The target is a TNase-like domain-containing protein from Cyanophyceae.

Target sequence: MKKIAILSILLITSPIPTTSANTKLCEITGIHDGDSLRVSCHRKALRLACIDAPEPDQPFGEEARDYLGSLTIGKELEIVTRGNGGFDRTASILYVNNINIQERLLSAGLAWYYPQYASKCGDFMGLKQAEQSARDRGAGLWKSANPIAPWAWRKGVR

Starting minibinder sequence: QPSALRQTPEFRNLKDEINPFVDLFQAAQAGIRLSAGLREQAQEILRELAGDPDFRAFLARLRRNGERPPAADIDNLVDRMLRRRAAQ

In silico complex, binder last:
């Protein structure tokens, strides 16, 4: 087994010349779980549209949250809003460097395709295909023969 | 036939296996702590793919660089890996 190398970040404490005089990047300011986060350019929390991630107390919940962090922390975010996300959140499609974050969570087996909170999820971004790829590979939560969907988990199914 | 191969489910599936590994590897390089489950996932992918010499060369390059490889580099890697499998 090979250990993952960790780089030293020597310039974190220096003044940041990359922030232009009057420009602020849209960056992560908090991650609640695998499908809910806060960003610097929006007052409301964002709900990742078209997916449902495992609950925090559910198997793969910690992994989903941490994978979302691995994709987004320290990165400039592009956000496409899709309306009301429930619980005073904005339903959103999220990109980093033209990479769709919902697609990545699905293809890693760390979320379920879930078209609630946004219309027209089924027609773009290949989200059903990303979930199917994860199922075919037994990725993440699909290692389980009978994984419990987050919407069933919320109703007490175990 | 490069273009036909790239439209197969096998191409998509191998690409979708490699992409999470790259994401996790680079997060670890940037000092982001990974949960035990994600480290296990990355290690499983590494064990499955480390026997392929094109993947090993890709990994060596990834270790040297601090930036995510262009999408074309991942596509080319997947293409070479699948062609090797087909030749077996």
């Amino acid at each position: 087994m090979k250990k993952i190398a960790i780089l030293s970040i020597l310039l974190i404490t220096s003044p940041i010349p990359t922030t232009s005089a009057n420009t602020k990047l849209c960056e992560i300011t908090g991650i609640h779980d695998g499908d809910s986060l806060r960003v610097s350019c929006h007052r409301k929390a964002l709900r990742l549209a078209c997916i449902d991630a495992p609950e925090p107390d559910q198997p793969f919940g910690e992994e989903a949250r941490d994978y979302l962090g691995s994709l987004t922390i320290g990165k400039e975010l592009e956000i496409v809003t899709r309306g009301n996300g429930g619980f005073d959140r904005t339903a959103s499609i999220l990109y980093v460097n033209n990479i769709n974050i919902q697609e990545r969570l699905l293809s890693a087996g760390l979320a379920w395709y879930y078209p609630q909170y946004a219309s027209k999820c089924g027609d773009f971004m290949g989200l059903k295909q990303a979930e199917q790829s994860a199922r075919d590979r037994g990725a993440g939560l699909w290692k389980s023969a009978n994984p419990i969907a987050p919407w069933a988990w919320r109703k007490g199914v175990r | 036939q490069p273009s036909a191969l790239r439209q197969t489910p096998e191409f998509r599936n191998l690409k979708d296996e490699i992409n999470p590994f790259v994401d996790l590897f680079q997060a670890a390089q940037a000092g982001i702590r990974l949960s035990a489950g994600l480290r296990e996932q990355a290690q499983e992918i590494l064990r499955e793919l480390a026997g392929d010499p094109d993947f090993r060369a890709f990994l060596a390059r990834l270790r040297r660089n601090g930036e995510r490889p262009p999408a074309a580099d991942i596509d080319n890697l997947v293409d070479r890996m699948l062609r090797r499998r087909a030749a077996q």

All structures and binding effects here are computed predictions, not measurements.

## Arg33 to His

Does mutating the binder's Arg33 to His raise affinity?

Prediction: Yes, modelled affinity improves. Arg33, in a loop, has no stable contact with the target, whereas His33 grazes target Asp66. The binder shifts, gaining a hydrogen bond from its Ser35 backbone to Asp66 and losing one from its Gln41 to the backbone of target Ala108. The benefit may come from a better-seated loop. This variant becomes the parent sequence.

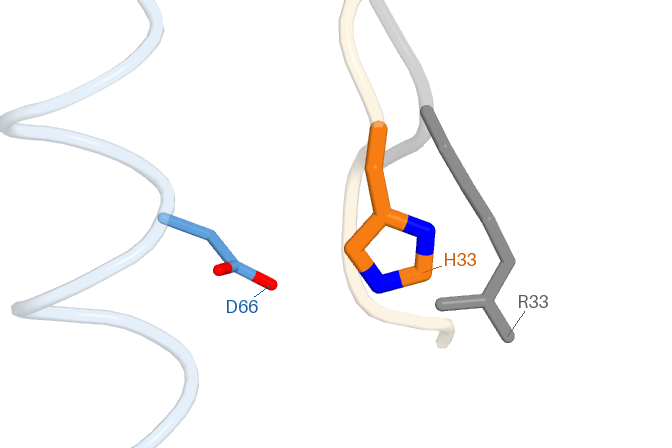
Arg33 to His beside target Asp66, with the old side chain gray, the new one orange and the target's residues blue. Throughout, dashed lines are the polar contacts of just the one model drawn; some don't hold up in repeat predictions, and the text doesn't count them.

## Arg68 to Lys

Would the Arg68 to Lys variant bind better or worse than the parent sequence?

Prediction: Far worse. Either side chain in this binder loop puts a positive charge near target Arg104, and binder Arg12 gains a hydrogen bond to the backbone of target Gly126. These contacts do not explain the drop. Arg68 stays.

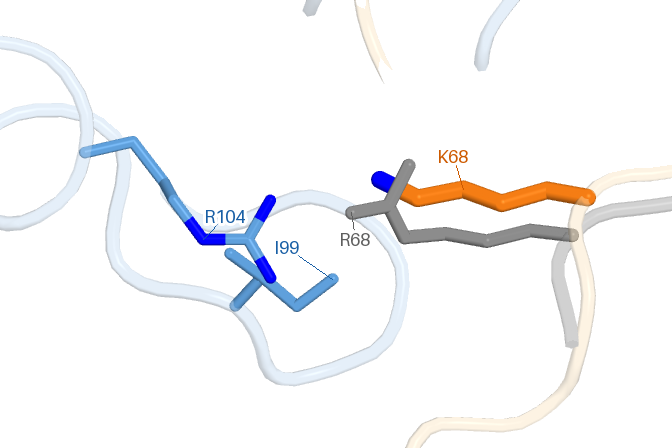
Arg68 to Lys, with target Ile99 and Arg104.

## Asn13 to Asp

Is the binder weaker after Asn13 to Asp?

Prediction: Yes, it is expected to be much weaker. Asn13, in the binder's second helix, hydrogen-bonds to target Ser133 and rests against Arg137. Aspartate keeps both contacts but brings a negative charge near target Asp136, so repulsion is a likely cause. Binder Ile32 also loses contact with target Ile73. Asn13 is kept.

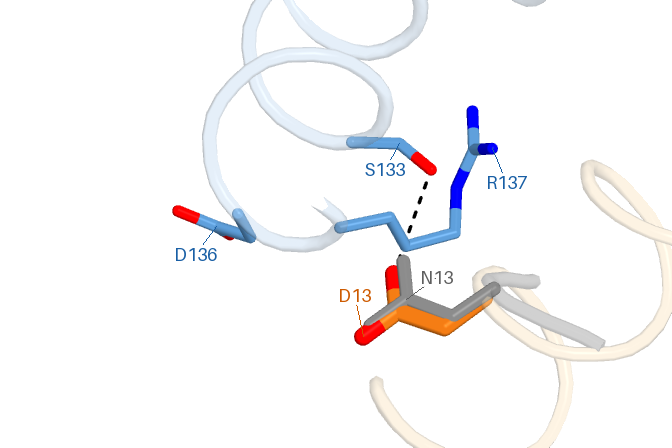
Asn13 to Asp among target Ser133, Asp136 and Arg137.

## Pro70 to Glu

Is it true or false that Pro70 to Glu strengthens binding to the target?

Prediction: False; computed binding is essentially unchanged. The binder repositions, but neither residue at this loop position holds a contact with the target, which probably explains the indifference. The mutation is not carried forward.

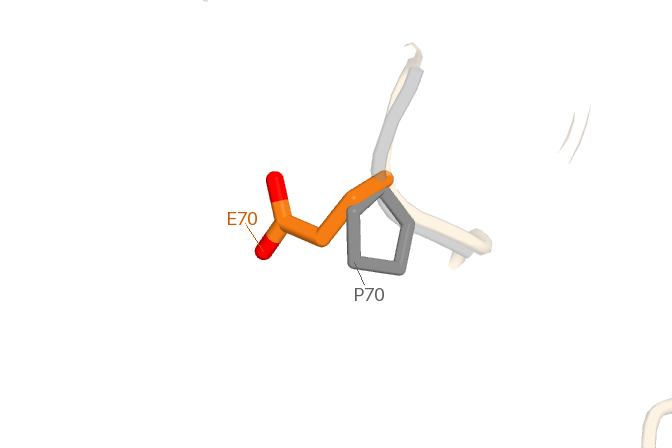
Pro70 to Glu, with the old binder overlaid on the new pose and no target residue near enough to draw.

## Ala27 to Ser

Is Ala27 to Ser affinity-enhancing, affinity-reducing or affinity-neutral?

Prediction: Strongly affinity-reducing. Ala27, in the binder's second helix, sits against target Ser70. Serine instead hydrogen-bonds to that residue's backbone, and binder Gln41 recovers its bond to target Ala108. The contacts leave the loss unexplained, though stripping water from the hydroxyl may cost more than its bond repays. Ala27 stays.

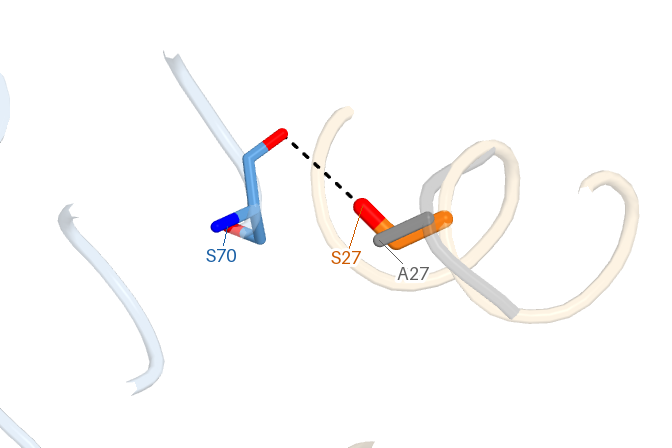
Ala27 to Ser beside target Ser70.

## Asp16 to Ser

How does the Asp16 to Ser variant rank against the parent sequence?

Prediction: Far below it. Asp16, in the binder's second helix, lies against target Ser107 and hydrogen-bonds to Ser133. Serine only brushes this patch, apparently too short to engage it. Binder Arg12 also loses its salt bridge to target Glu103 and its contact with Gln129, and binder Ser35 loses its bond to target Asp66, although binder Gln41 regains its hydrogen bond. Asp16 is kept.

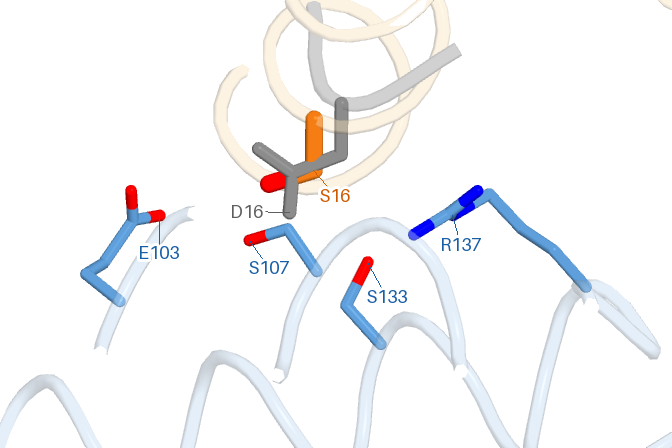
Asp16 to Ser, with target Glu103, Ser107, Ser133 and Arg137.

## Asp16 to Glu

Is Asp16 to Glu a gain-of-affinity mutation?

Prediction: No, modelled affinity falls sharply. Glutamate keeps the contacts with target Ser107 and Ser133 and reaches Ala130, but its charge lies near target Glu103, which loses its salt bridge with binder Arg12. New hydrogen bonds from binder Arg12 and Gln41 do not compensate. Both replacements break that salt bridge, suggesting that aspartate's length and charge help position Arg12. The parent sequence stands.

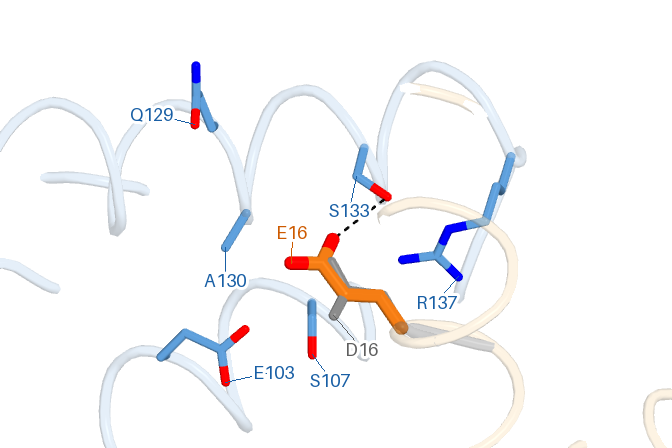
Asp16 to Glu near target Glu103, Ser107, Ala130 and Ser133, with the old binder overlaid on the new pose.

## Asn13 to Glu

Would the Asn13 to Glu variant bind the target better or worse than the parent sequence?

Prediction: Much worse. The binder's new glutamate still leans on target Arg137 but forfeits the hydrogen bond to Ser133. Like aspartate, it sits near target Asp136, which supports charge repulsion as their shared problem. Asn13 stays.

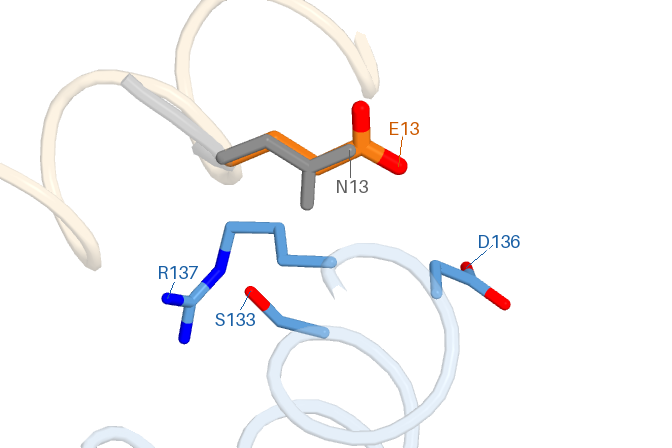
Asn13 to Glu, with target Ser133, Asp136 and Arg137.

## Leu38 to Lys

Does Leu38 to Lys give a poorer binder than the parent sequence?

Prediction: Yes, far poorer. Leu38, in the binder's third helix, nestles against target Glu63, Asp66 and Tyr67. The lysine variant cannot be placed reliably, so its contacts are unknown. Despite the nearby acids, this site seems to need nonpolar packing. Leu38 is kept.

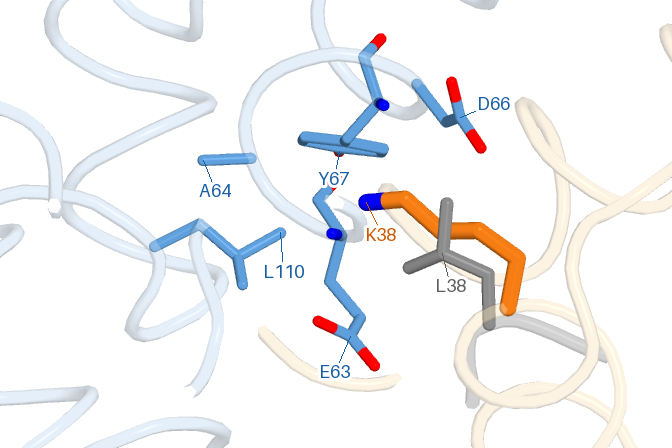
Leu38 to Lys overlaid on the earlier pose, near target Glu63, Asp66, Tyr67 and Leu110.

## Leu24 to Thr

Is it true or false that Leu24 to Thr strengthens binding?

Prediction: False; computed binding gets much weaker. Leu24, in the binder's second helix, presses against target Tyr67, which the smaller, more polar threonine scarcely reaches. The binder shifts, its Ile32 leaving target Ile73 and its Leu38 leaving target Glu63. Leucine's nonpolar bulk probably steadies this whole region, and it stays.

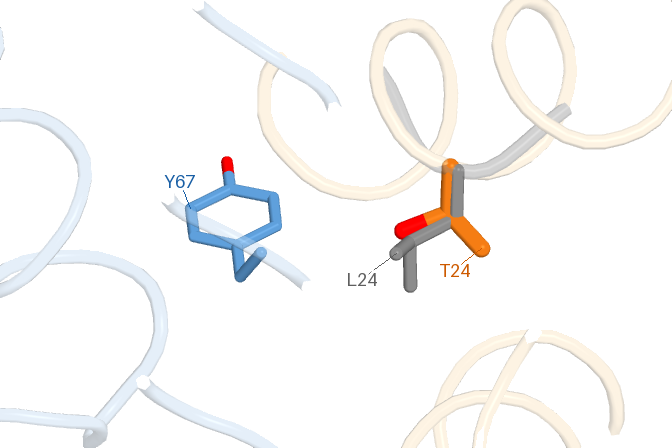
Leu24 to Thr beside target Tyr67, with the old binder overlaid on the new pose.

## Asp23 to Phe

Does Asp23 to Phe enhance affinity, reduce it or leave it alone?

Prediction: It greatly reduces modelled affinity. Asp23, in the binder's second helix, forms a salt bridge with target Arg104, hydrogen-bonds to Tyr67 and lies against Tyr67 and Leu71. The variant has no dependable bound structure, plausibly because phenylalanine is bulky and can make neither polar interaction. Asp23 is kept.

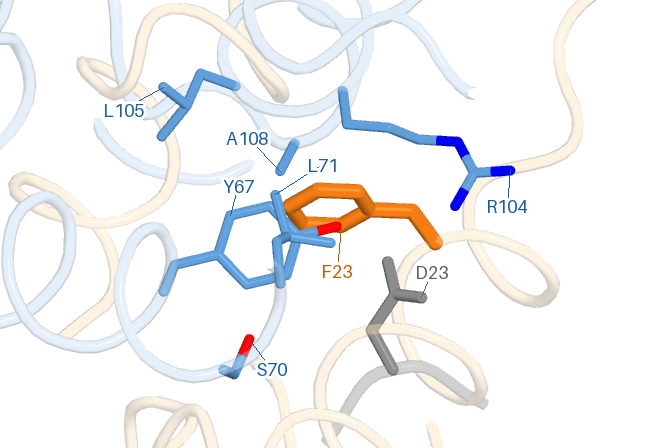
Asp23 to Phe overlaid on the earlier pose, near target Tyr67, Leu71 and Arg104.

## His33 to Asn

Where does the His33 to Asn variant rank against the parent sequence?

Prediction: Below it. The binder loop loses its light touch on target Asp66, along with the backbone hydrogen bond from binder Ser35. That bond is absent with both arginine and asparagine, so histidine may help by positioning the loop. His33 stays.

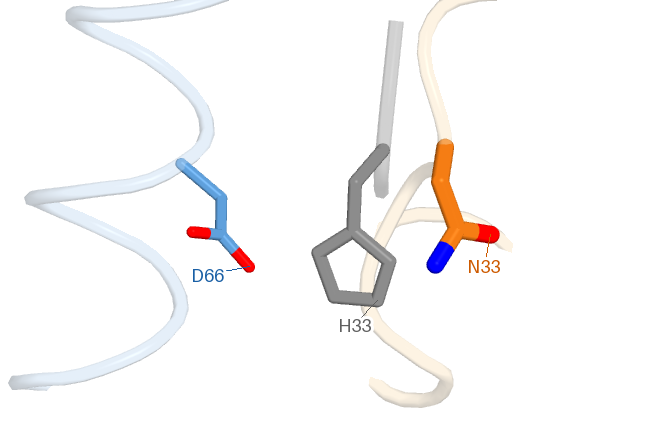
His33 to Asn beside target Asp66.

## Leu38 to Glu

Does the binder gain affinity from Leu38 to Glu?

Prediction: No, expected affinity drops steeply, and no reliable binding arrangement emerges. Glutamate would bring negative charge to where leucine meets target Glu63 and Asp66. Since lysine also fares badly, lost nonpolar packing is the likelier common cause. Leu38 is kept.

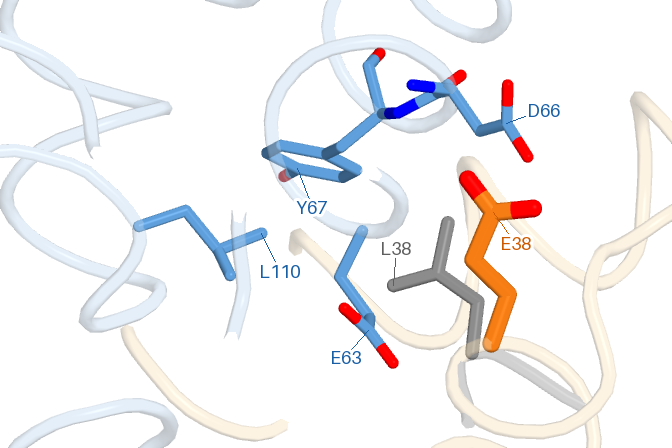
Leu38 to Glu overlaid on the earlier pose, with target Glu63, Asp66, Tyr67 and Leu110.

## Leu24 to Asp

Would the Leu24 to Asp variant bind better or worse than the parent sequence?

Prediction: Far worse. A short, charged side chain replaces the leucine against target Tyr67, and the binder's placement becomes uncertain. Together with the threonine result, this suggests that the aromatic ring needs a sizeable hydrophobic partner. Leu24 stays.

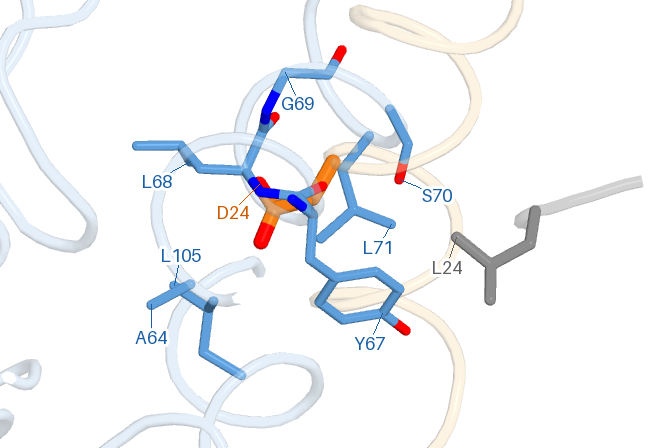
Leu24 to Asp overlaid on the earlier pose, near target Tyr67, Ser70 and Leu71.

## Pro20 to Thr

Is the binder weaker than the parent sequence after Pro20 to Thr?

Prediction: No, it is expected to bind better. Pro20, in the binder's second helix, contacts target Tyr67 and Ala108, while threonine keeps only Ala108. Elsewhere on that helix, Arg12 gains contact with target Ala130, and Asn13 now touches and hydrogen-bonds to target Asp136. Proline tends to distort helices, so replacing it may let this one settle more closely. The mutation is carried forward.

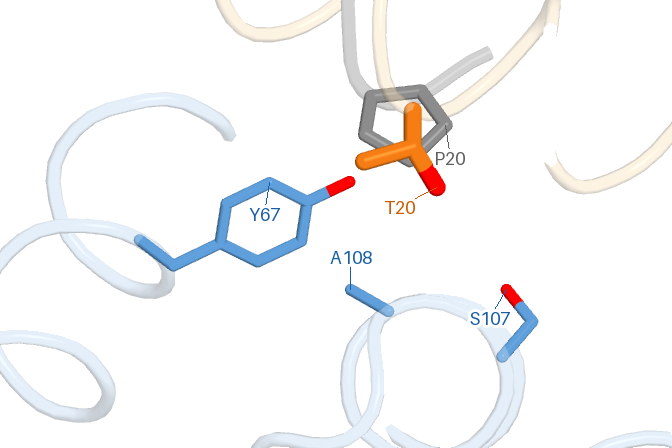
Pro20 to Thr, with target Tyr67, Ser107 and Ala108.

## What does this target want from a binder?

The best design combines Arg33 to His with Pro20 to Thr and is predicted to bind far better than the starting minibinder, with a confidently modelled interface.

Final sequence: QPSALRQTPEFRNLKDEINTFVDLFQAAQAGIHLSAGLREQAQEILRELAGDPDFRAFLARLRRNGERPPAADIDNLVDRMLRRRAAQ

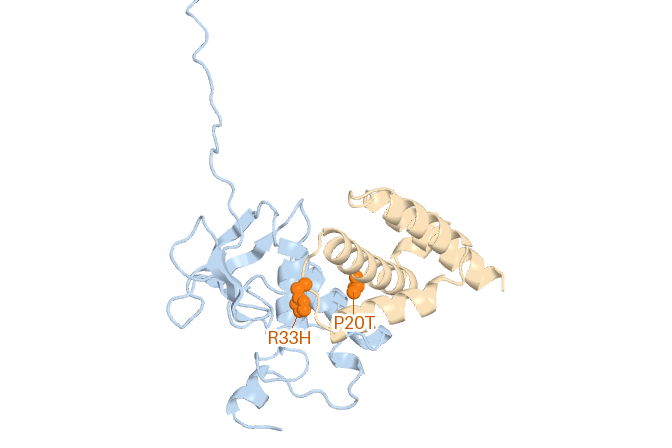
The final complex, with the target pale blue, the binder pale orange and the side chains that differ from the start as orange spheres.

The predictions favor closely fitted polar residues along the binder's second helix: Arg12 pairing with target Glu103, a neutral Asn13 beside target Asp136, a short acidic Asp16 at target Ser133, and Asp23 engaging target Arg104 and Tyr67. They also favor hydrophobic binder leucines at 24 and 38 against target Tyr67, and a small alanine at 27. Threonine is preferred to proline at binder position 20, histidine to arginine or asparagine at 33, and arginine to lysine at 68.

In the binder, the predictions argue against acids at 13, serine or glutamate at 16, phenylalanine at 23, small polar residues at 24 and either charge at 38. An added hydrogen bond, as with serine at 27, is not enough by itself to improve predicted binding.